Target: DUF2442 domain-containing protein, a bacterial protein: MTSLAHSETADARVKSVSIDHERLVVELRDGRAIAAPIVWYPRLSKATPEQRANWEISGAGYGIHWPDVDEDLSTEGLLRGAPAPGWNR

Starting binder, a 90-residue minibinder: MKLIEEIDEPEGTIKIFEFKDYIYKVKIFKIEKGVDINGVLYKKDNEPDQRIYIPQKFKNKKEAKEKLEKKFKAYGIDIDLTEMVDEIFQ

Backbone model:
């Protein structure tokens, strides 16, 4: 029996994060991948490549924190299609 | 600020705080050095896409208070979080 890279049921904990000049892509432990335009997250959009790469998994696997730019995302928010909140826009 | 609900689960504790028109719901996981939280801040009648997610690790109360107050203030919420942070680290 081969070991699968993801669970047979939903598991929205973060496996990996990648960012290019256009998109944020978050891979979940269950094999789903969520892509969102980087412009939805102004702090990441304005960040240097080094700042974007400096992320950590938080919230028991359901969150991503970028300390250099103080940005936080959750997989719940990503799955709902939520851009950065507009309270300070 | 009022703690209005507390739910103990095997892997962590959920605490729900109410202040003004806001709810801050946080699931708290004790880790070797401090806490790891999965927090969500929202107005009581806001649409779900207006939620502010704050999933962060904090080494101690001082760090948590400083960082959470800064995050809340960035969204226009200027409030003393000492009591909330005491509850999170309890």
């Amino acid at each position: 029996m081969t070991s699968l890279a993801h669970s047979e049921t939903a598991d929205a904990r973060v496996k990996s994060v990648s960012i290019d000049h256009e998109r944020l892509v978050v891979e979940l432990r269950d094999g789903r991948a969520i892509a969102a335009p980087i412009v939805w997250y102004p702090r990441l959009s304005k960040a240097t490549p080094e700042q974007r790469a400096n992320w950590e998994i938080s919230g028991a696997g359901y969150g991503i924190h970028w300390p250099d730019v103080d940005e936080d995302l959750s997989t719940e928010g990503l799955l709902r299609g939520a851009p950065a909140p507009g309270w300070n826009r | 600020m009022k703690l209005i609900e507390e739910i103990d689960e095997p892997e962590g504790t959920i605490k729900i705080f109410e202040f003004k028109d806001y709810i801050y719901k946080v699931k708290i996981f004790k880790i070797e050095k401090g806490v790891d939280i999965n927090g969500v801040l929202y107005k009581k009648d806001n649409e779900p896409d207006q939620r502010i997610y704050i999933p962060q690790k904090f080494k101690n109360k001082k760090e948590a208070k400083e960082k959470l107050e800064k995050k809340f203030k960035a969204y226009g919420i200027d409030i003393d979080l000492t009591e909330m942070v005491d509850e999170i680290f309890q």

The structures and binding effects described here are plausible, but all of them are computed predictions, not measurements.

## Trial 1: Tyr53 and Gly76

The starting design is the first baseline. Its Tyr53, on strand 5, packs against the target's Ser74, Glu76 and Gly77, while its Gly76, in a loop, has no steady contact with the target. What happens when p.Tyr53Met and p.Gly76Leu are made together?

Computed binding goes down by a large margin, and the baseline stays as it was. The model no longer settles on a bound arrangement that can be trusted, so there are no new contacts to read. Methionine is flexible and lacks an aromatic ring, which may suit this patch less well, but the pair cannot show which mutation does the harm.

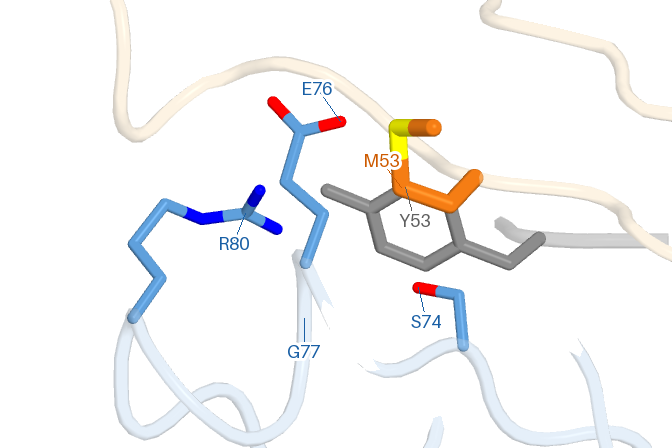
Close-up of p.Tyr53Met, with the old side chain in gray, the new one in orange and the target's Ser74, Glu76, Gly77 and Arg80 in blue. Only one of the repeated predictions is pictured each time, with dashes for its possible hydrogen bonds; only those that persist from model to model count as bonds in the text.

## Trial 2: Phe29, Ile52, Gln56 and Ile77

Four mutations arrive at once: p.Phe29Met, p.Ile52Phe, p.Gln56His and p.Ile77Trp. In the baseline, Phe29 on strand 3 packs on the target's Ala60. Ile52 on strand 5 packs on Pro85 and Trp87, and Ile77, in a loop, also packs on Trp87. Gln56, on strand 5, packs on His65 and Asp72 and hydrogen-bonds to Asp72. Do larger rings at 52 and 77 grip the target better?

The variant ranks lower than the baseline, which is kept. Phe52 and Trp77 both lose steady contact with the target, so the added bulk seems not to fit where the isoleucines did. Met29 reaches Gly59 as well as Ala60, and His56 keeps the contacts of Gln56. Elsewhere, Lys71 loses its hydrogen bond to the backbone of Asp70. The drop belongs to the set, not to any one member.

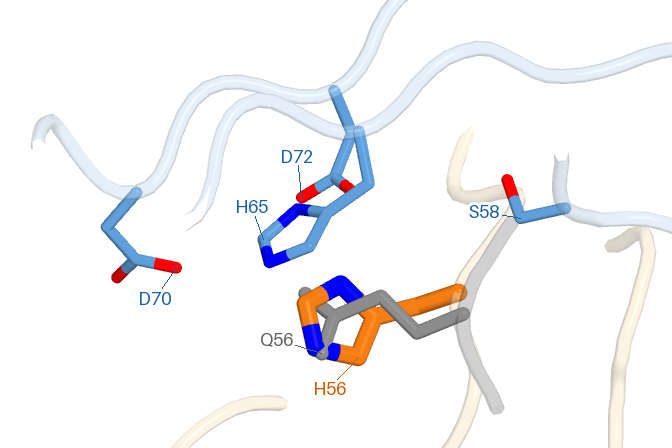
Close-up of p.Gln56His with the target's Ser58, His65, Asp70 and Asp72.

## Trial 3: Asp49 and Tyr75

Tyr75, on helix 1 of the binder, packs on the target's Pro85 and Trp87. Asp49, in a loop, touches nothing steadily. Would p.Tyr75Trp, a larger aromatic, do better alongside p.Asp49Gln?

The double mutant underperforms the baseline in silico and is set aside. Trp75 still packs on Pro85 but no longer on Trp87, and Gln49 picks up a contact with Gly81. Farther off, Gln56 loses its hydrogen bond to Asp72. A bigger ring evidently does not guarantee more contact here, though the two mutations are not separated.

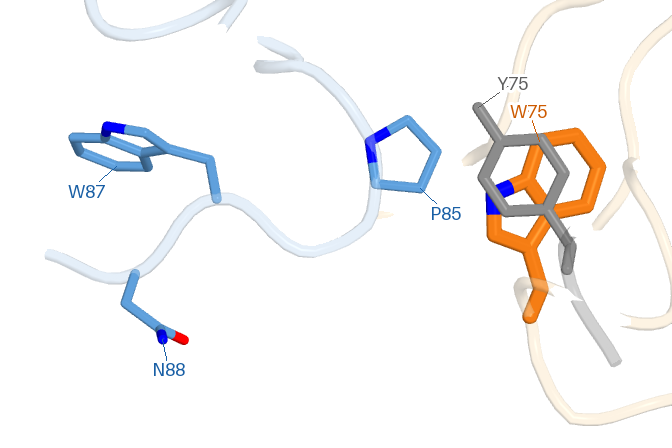
Close-up of p.Tyr75Trp with the target's Pro85, Trp87 and Asn88.

## Trial 4: Tyr53

Now position 53 is tested alone, with p.Tyr53Lys. The tyrosine packs on Ser74, Glu76 and Gly77 of the target. Since Glu76 is acidic, could a lysine pair with it?

The mutation is predicted to impair binding severely, and the baseline does not move. No trustworthy bound pose comes out, so any pairing with Glu76 cannot be judged. One plausible reading is that a charged, non-aromatic chain gives up packing that this patch depends on, and that the target's nearby Arg80 is unfavorable to a second positive charge.

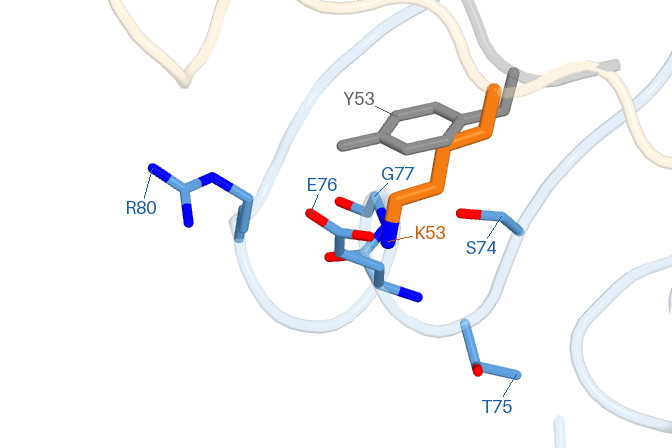
Close-up of p.Tyr53Lys, laid onto the earlier design's pose, with the target's Ser74, Thr75, Glu76, Gly77 and Arg80.

## Trial 5: Phe29

Phe29 packs on the target's Ala60. If that contact is simply greasy, should p.Phe29Leu serve as well?

It does not: the variant ranks lower, and phenylalanine remains in the baseline. Leu29 still packs on Ala60, so the local contact survives, while Pro55 stops packing on Ser58. Leucine is smaller and has no flat ring, so it probably covers this small-residue surface less fully.

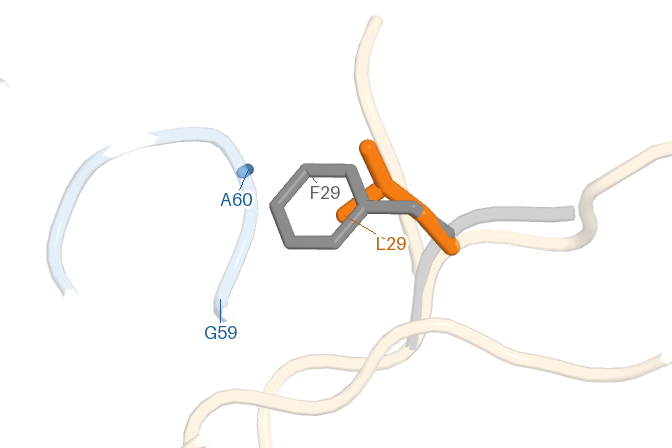
Close-up of p.Phe29Leu with the target's Gly59 and Ala60.

## Trial 6: Arg51

Arg51, in a binder loop, forms a salt bridge with the target's Glu76. The target's Arg80 is also nearby. What does reversing the charge with p.Arg51Glu do?

Computed binding goes down, so the baseline keeps its arginine. Glu51 does find a partner, forming a salt bridge with Arg80 in place of the one with Glu76. One ionic pair is traded for another, and the contacts alone do not explain why the new one is ranked below the old.

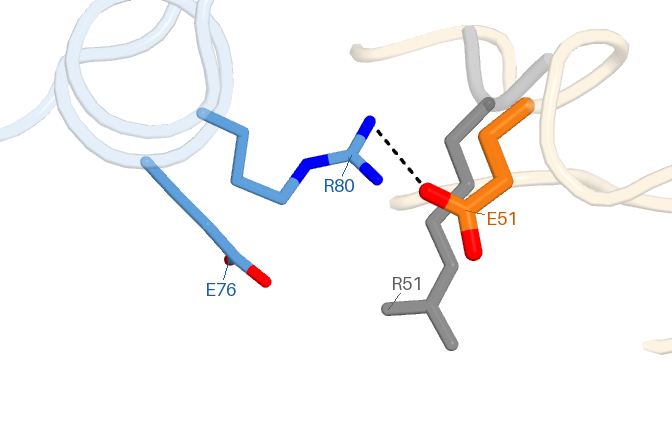
Close-up of p.Arg51Glu with the target's Glu76 and Arg80.

## Trial 7: Asp36

On strand 4, Asp36 packs on the target's Ser58 and Gly59, and its side chain hydrogen-bonds to the backbone of Gly59 and Ala60. The mutation p.Asp36Asn keeps the size almost unchanged and removes the charge. Is the shape enough?

Apparently not, since the variant falls far below the baseline, which is retained. Asn36 packs on Gly59 and Ala60, but both hydrogen bonds to the backbone disappear. Gln56 also stops packing on His65 and Asp72. With size nearly constant, the likely inference is that the negative charge of aspartate helps hold this stretch of target backbone.

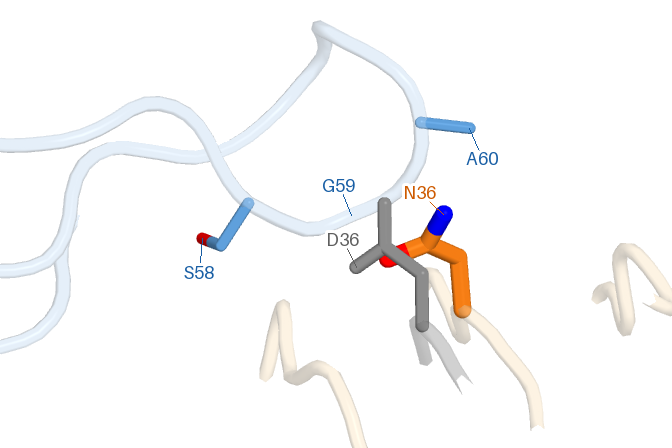
Close-up of p.Asp36Asn with the target's Ser58, Gly59 and Ala60.

## Trial 8: Pro55

Pro55, on strand 5, makes a backbone hydrogen bond to the target's Ser58 and packs on Ser58, Gly63 and Asp72. What is lost or gained when p.Pro55Ala trims it?

The variant outperforms the baseline in silico and becomes the new baseline. Ala55 packs only on Gly63, yet its backbone now hydrogen-bonds to both Ser58 and Asp72. Proline's ring limits what its backbone can bond to, and alanine lifts that limit, which probably outweighs the lost packing. Phe29 also extends its packing to Gly59, while Asn38 gives up its own contact there.

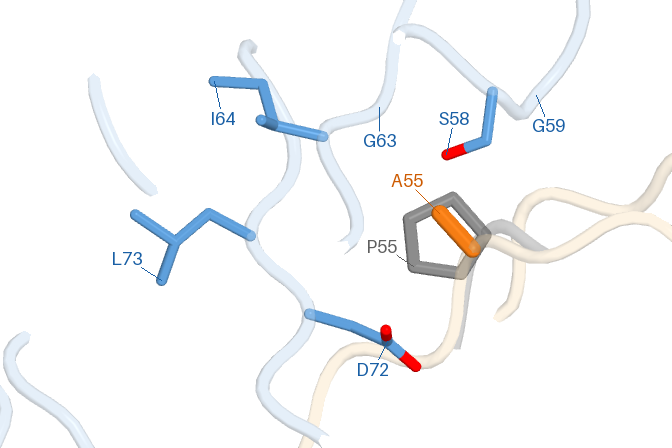
Close-up of p.Pro55Ala with the target's Ser58, Gly59, Gly63, Ile64, Asp72 and Leu73.

## Trial 9: Tyr22, Lys43, Gln50 and Ala55

In the new baseline, Tyr22 and Lys43 have no steady contact with the target, and Gln50 only grazes Pro85. Ala55 has the two backbone hydrogen bonds and the packing on Gly63 just described. Can position 55 carry a larger side chain, if p.Ala55His is made with p.Tyr22Leu, p.Lys43Met and p.Gln50Thr?

The combination is predicted to impair binding by a wide margin, and Ala55 stays in the baseline. His55 packs on more residues (Gly59, Gly63 and Ser74) but loses the backbone hydrogen bond to Asp72. The other three positions touch the target no more than before. Bulk at 55 may disturb the strand's pairing, though four changes at once leave that unproven.

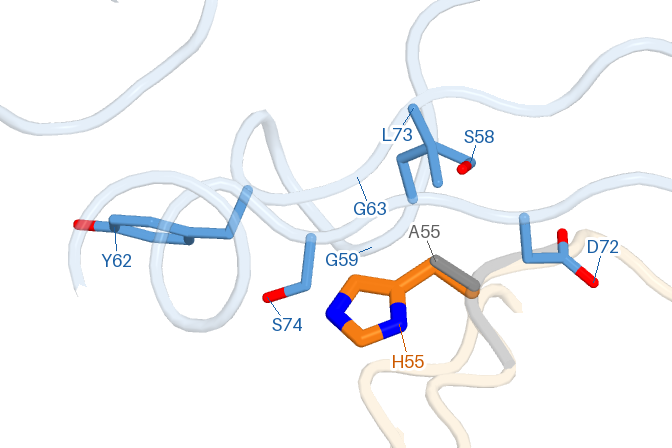
Close-up of p.Ala55His with the target's Ser58, Gly59, Tyr62, Gly63, Asp72, Leu73 and Ser74.

## Trial 10: Phe29, Gln50, Gln56 and Tyr75

This set is p.Phe29Glu, p.Gln50Val, p.Gln56Lys and p.Tyr75Glu. Phe29 packs on the target's Gly59 and Ala60, and Tyr75 on Pro85. Gln56 packs on His65 and Asp72 and hydrogen-bonds to Asp72, and Gln50 grazes Pro85. Can charges replace two aromatics and a neutral amide?

The variant ranks far lower, leaving the baseline untouched. The model gives no dependable bound pose, so even the possible attraction between Lys56 and Asp72 cannot be assessed. Placing glutamates where aromatic rings met Ala60 and Pro85 is a likely cost, but the blame cannot be divided.

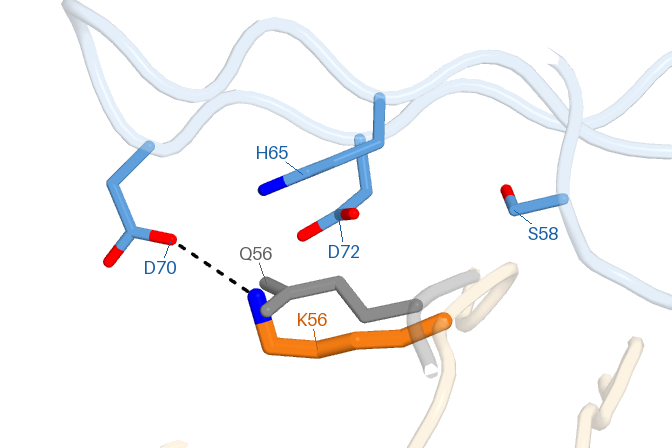
Close-up of p.Gln56Lys with the target's Ser58, His65, Asp70 and Asp72.

## Trial 11: Ile54, Gln56, Lys57 and Ile77

Three neighbors on strand 5 change, with p.Ile54Gln, p.Gln56His and p.Lys57Tyr, and p.Ile77Val joins them from a loop. Ile54 touches the target's Asp72 only lightly, and Ile77 has no steady contact. Gln56 has its usual packing and hydrogen bond, and the Lys57 side chain hydrogen-bonds to the backbone of Ile57. How much change will this strand tolerate?

Less than this: computed binding goes down, and the baseline holds. The whole binder shifts on the target. His56 packs on Asp72 but loses both His65 and the hydrogen bond, and Tyr57 merely brushes Gly59 where Lys57 had bonded to the backbone. Losing two polar contacts is a reasonable explanation, although the shift blurs it.

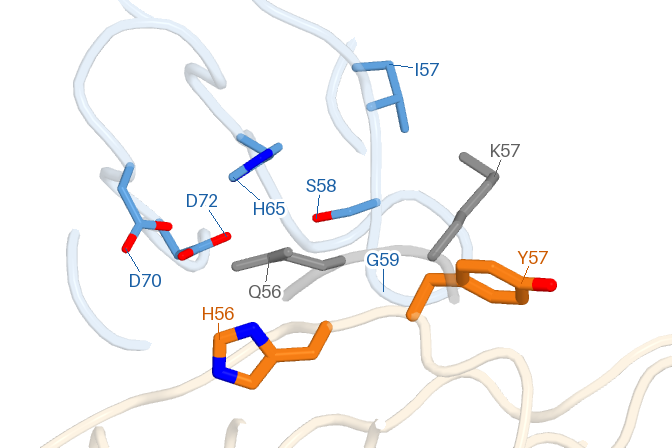
Close-up of p.Gln56His and p.Lys57Tyr with the target's Ile57, Ser58, Gly59, His65, Asp70 and Asp72.

## Trial 12: Asp36, Leu41, Pro48 and Lys71

Consider p.Asp36Tyr, p.Leu41Tyr, p.Pro48Asn and p.Lys71Tyr. Asp36 packs on Ser58 and Gly59 and bonds to the backbone of Gly59 and Ala60. Lys71, on helix 1, forms salt bridges with the target's Asp70 and Asp72 and hydrogen-bonds to the backbone of Asp70, despite the like charge of Arg43 close by. Leu41 makes no steady contact, and Pro48 just reaches Arg80. Can tyrosines stand in for the two charged residues?

The answer is a steep predicted loss, and the baseline is unchanged. No reliable pose emerges. Tyrosine is neutral and cannot form the salt bridges of Lys71, which may be a large part of the cost, but the four mutations were not tested apart.

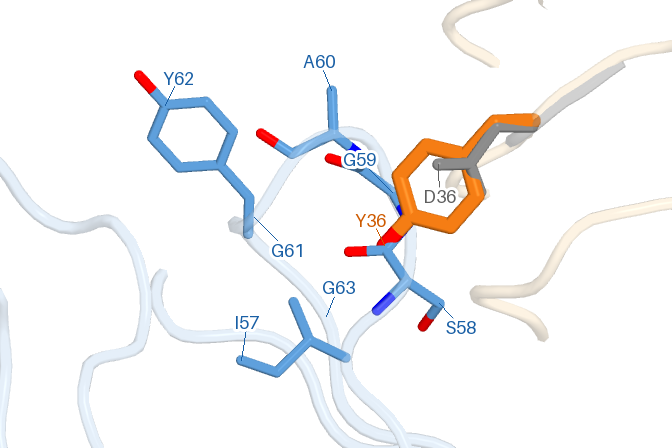
Close-up of p.Asp36Tyr, laid onto the earlier design's pose, with the target's Ile57, Ser58, Gly59, Ala60, Gly61, Tyr62 and Gly63.

## Trial 13: Gln56

Gln56 packs on the target's His65 and Asp72 and hydrogen-bonds to Asp72. With p.Gln56Leu as the only mutation, which matters more, the packing or the bond?

The leucine variant underperforms the baseline in silico, so glutamine is kept. Leu56 packs on the same two residues, and only the hydrogen bond is gone. That points to the polar contact with Asp72 as the part worth keeping, since a nonpolar chain beside an acid offers nothing in exchange.

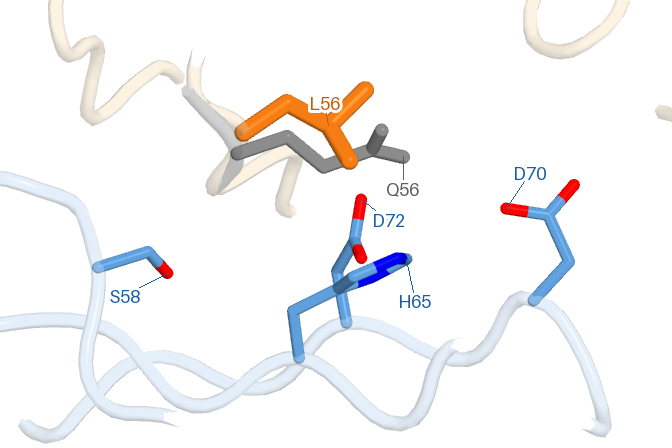
Close-up of p.Gln56Leu with the target's Ser58, His65, Asp70 and Asp72.

## Trial 14: Phe29 and Gln56

Two contact positions change together, through p.Phe29Ile and p.Gln56Met. Phe29 packs on Gly59 and Ala60, and Gln56 has its packing on His65 and Asp72 plus the bond to Asp72. Do flexible or branched nonpolar chains serve here?

The pair ranks lower, and neither mutation enters the baseline. Ile29 keeps Ala60 but loses Gly59. Met56 keeps His65 but loses Asp72 altogether. A smaller, ringless chain at 29 and a nonpolar one at 56 would each be expected to cost something, in shares this trial cannot assign.

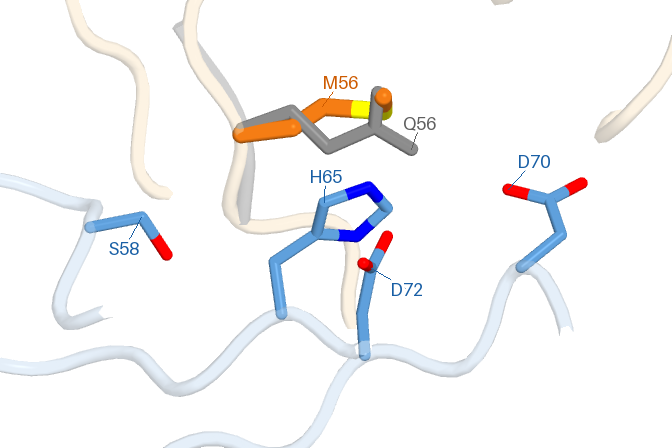
Close-up of p.Gln56Met with the target's Ser58, His65, Asp70 and Asp72.

## Trial 15: Phe29, Pro48, Gln50 and Arg51

Here the set is p.Phe29Trp, p.Pro48Tyr, p.Gln50Asn and p.Arg51Gln. Phe29 packs on Gly59 and Ala60. Pro48 and Gln50 lightly touch Arg80 and Pro85 respectively. Arg51, in the current baseline, sits close to the target's Arg80, a like charge. What do a larger ring at 29 and a rebuilt loop do together?

Computed binding goes up, and all four mutations pass into the baseline. Trp29 packs on the same two residues as before. Tyr48 packs on Arg80 and adds a backbone hydrogen bond to it, Gln51 hydrogen-bonds to Arg80, and Asn50 still only grazes Pro85, now with Gly86. Ala55 loses its backbone bond to Asp72. Replacing a repelling charge near Arg80 with neutral, polar contact probably helps, but the gain belongs to the group.

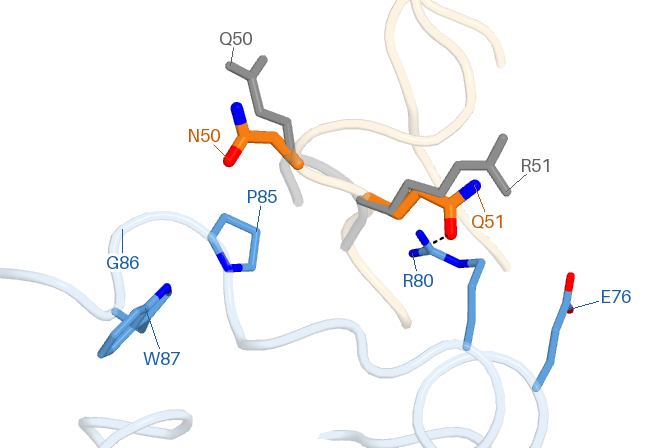
Close-up of p.Arg51Gln and p.Gln50Asn with the target's Glu76, Arg80, Pro85, Gly86 and Trp87.

## Trial 16: Lys33

Lys33 lies in a binder loop with no steady contact to the target. Does p.Lys33Asn, which removes a positive charge there, matter?

Hardly at all: the variant ranks about level with the baseline, which therefore stays as it is. Asn33 makes no steady contact either, which fits a position away from the interface.

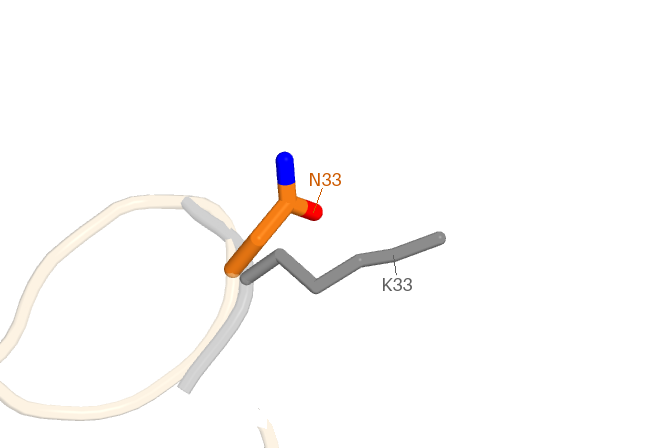
Close-up of p.Lys33Asn, with no target residue close enough to be drawn.

## Trial 17: Asp8 and Tyr53

Position 53 returns, now with p.Tyr53Phe, together with p.Asp8Asn on strand 1. Tyr53 packs on the target's Ser74 and Gly77 in the current baseline, and Asp8 touches nothing steadily. Is the tyrosine's hydroxyl needed?

The double mutant ranks higher and becomes the baseline. Phe53 keeps Ser74 and Gly77 and adds packing on Ala82, while Asn8 remains without steady contact. The ring seems to matter more than the hydroxyl, and a less polar ring suits Ala82, though a contribution from Asn8 cannot be excluded.

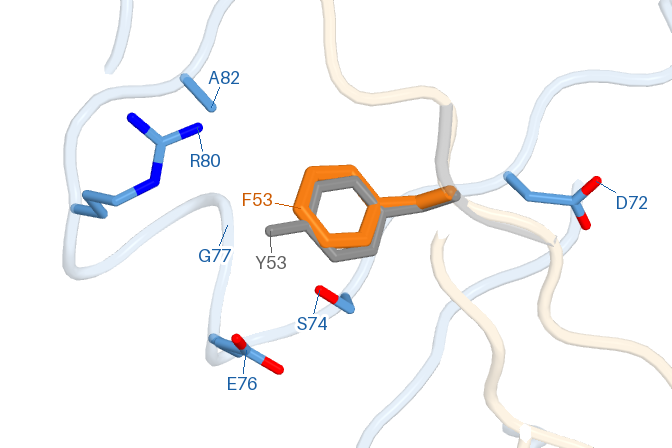
Close-up of p.Tyr53Phe with the target's Asp72, Ser74, Glu76, Gly77, Arg80 and Ala82.

## The final design

The last baseline is the best design overall, and it is predicted to bind far better than the start. It carries p.Pro55Ala, then p.Phe29Trp, p.Pro48Tyr, p.Gln50Asn and p.Arg51Gln, then p.Asp8Asn and p.Tyr53Phe.

Final binder: MKLIEEINEPEGTIKIFEFKDYIYKVKIWKIEKGVDINGVLYKKDNEYDNQIFIAQKFKNKKEAKEKLEKKFKAYGIDIDLTEMVDEIFQ

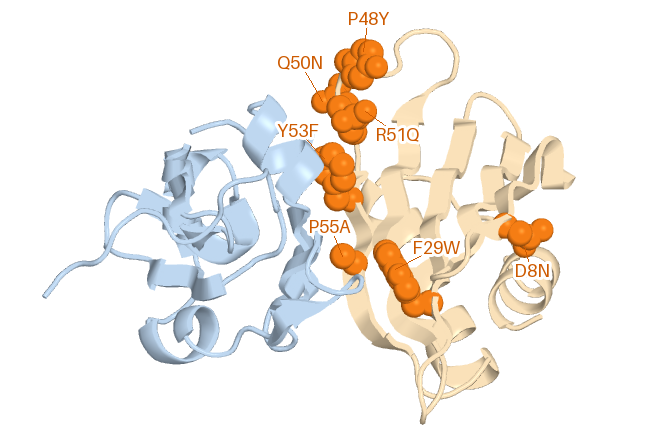
The whole final complex, with the target in pale blue, the binder in pale orange and the side chains that differ from the start as orange spheres.

## What this target wants from a binder

The predictions favor a binder whose strands lie along the target's 57 to 60 stretch and its 70 to 74 strand. Position 36 should stay aspartate: removing only its charge is costly. Position 55 favors a small residue, with alanine better than proline and histidine appearing only in a losing set.

Position 29 favors a broad aromatic against Gly59 and Ala60. Leucine alone is worse, and methionine, isoleucine and glutamate all sit in losing groups, while tryptophan came in with a winning one. Position 53 also favors a ring: lysine alone is strongly disfavored, and phenylalanine looks at least as suitable as tyrosine. Position 56 calls for glutamine, which can both pack and hydrogen-bond to Asp72.

Lys71 is best left to face Asp70 and Asp72, although its only replacement was tested in company. Near Arg80, neutral polar contact from positions 48 and 51 looks promising, with the same caution. Tyr75 is safest unchanged beside Pro85, since neither tryptophan nor glutamate appears in a winning set.

What to avoid, on these predictions, is losing charge at 36, placing charge where rings pack, and assuming that a bigger side chain will make more contact.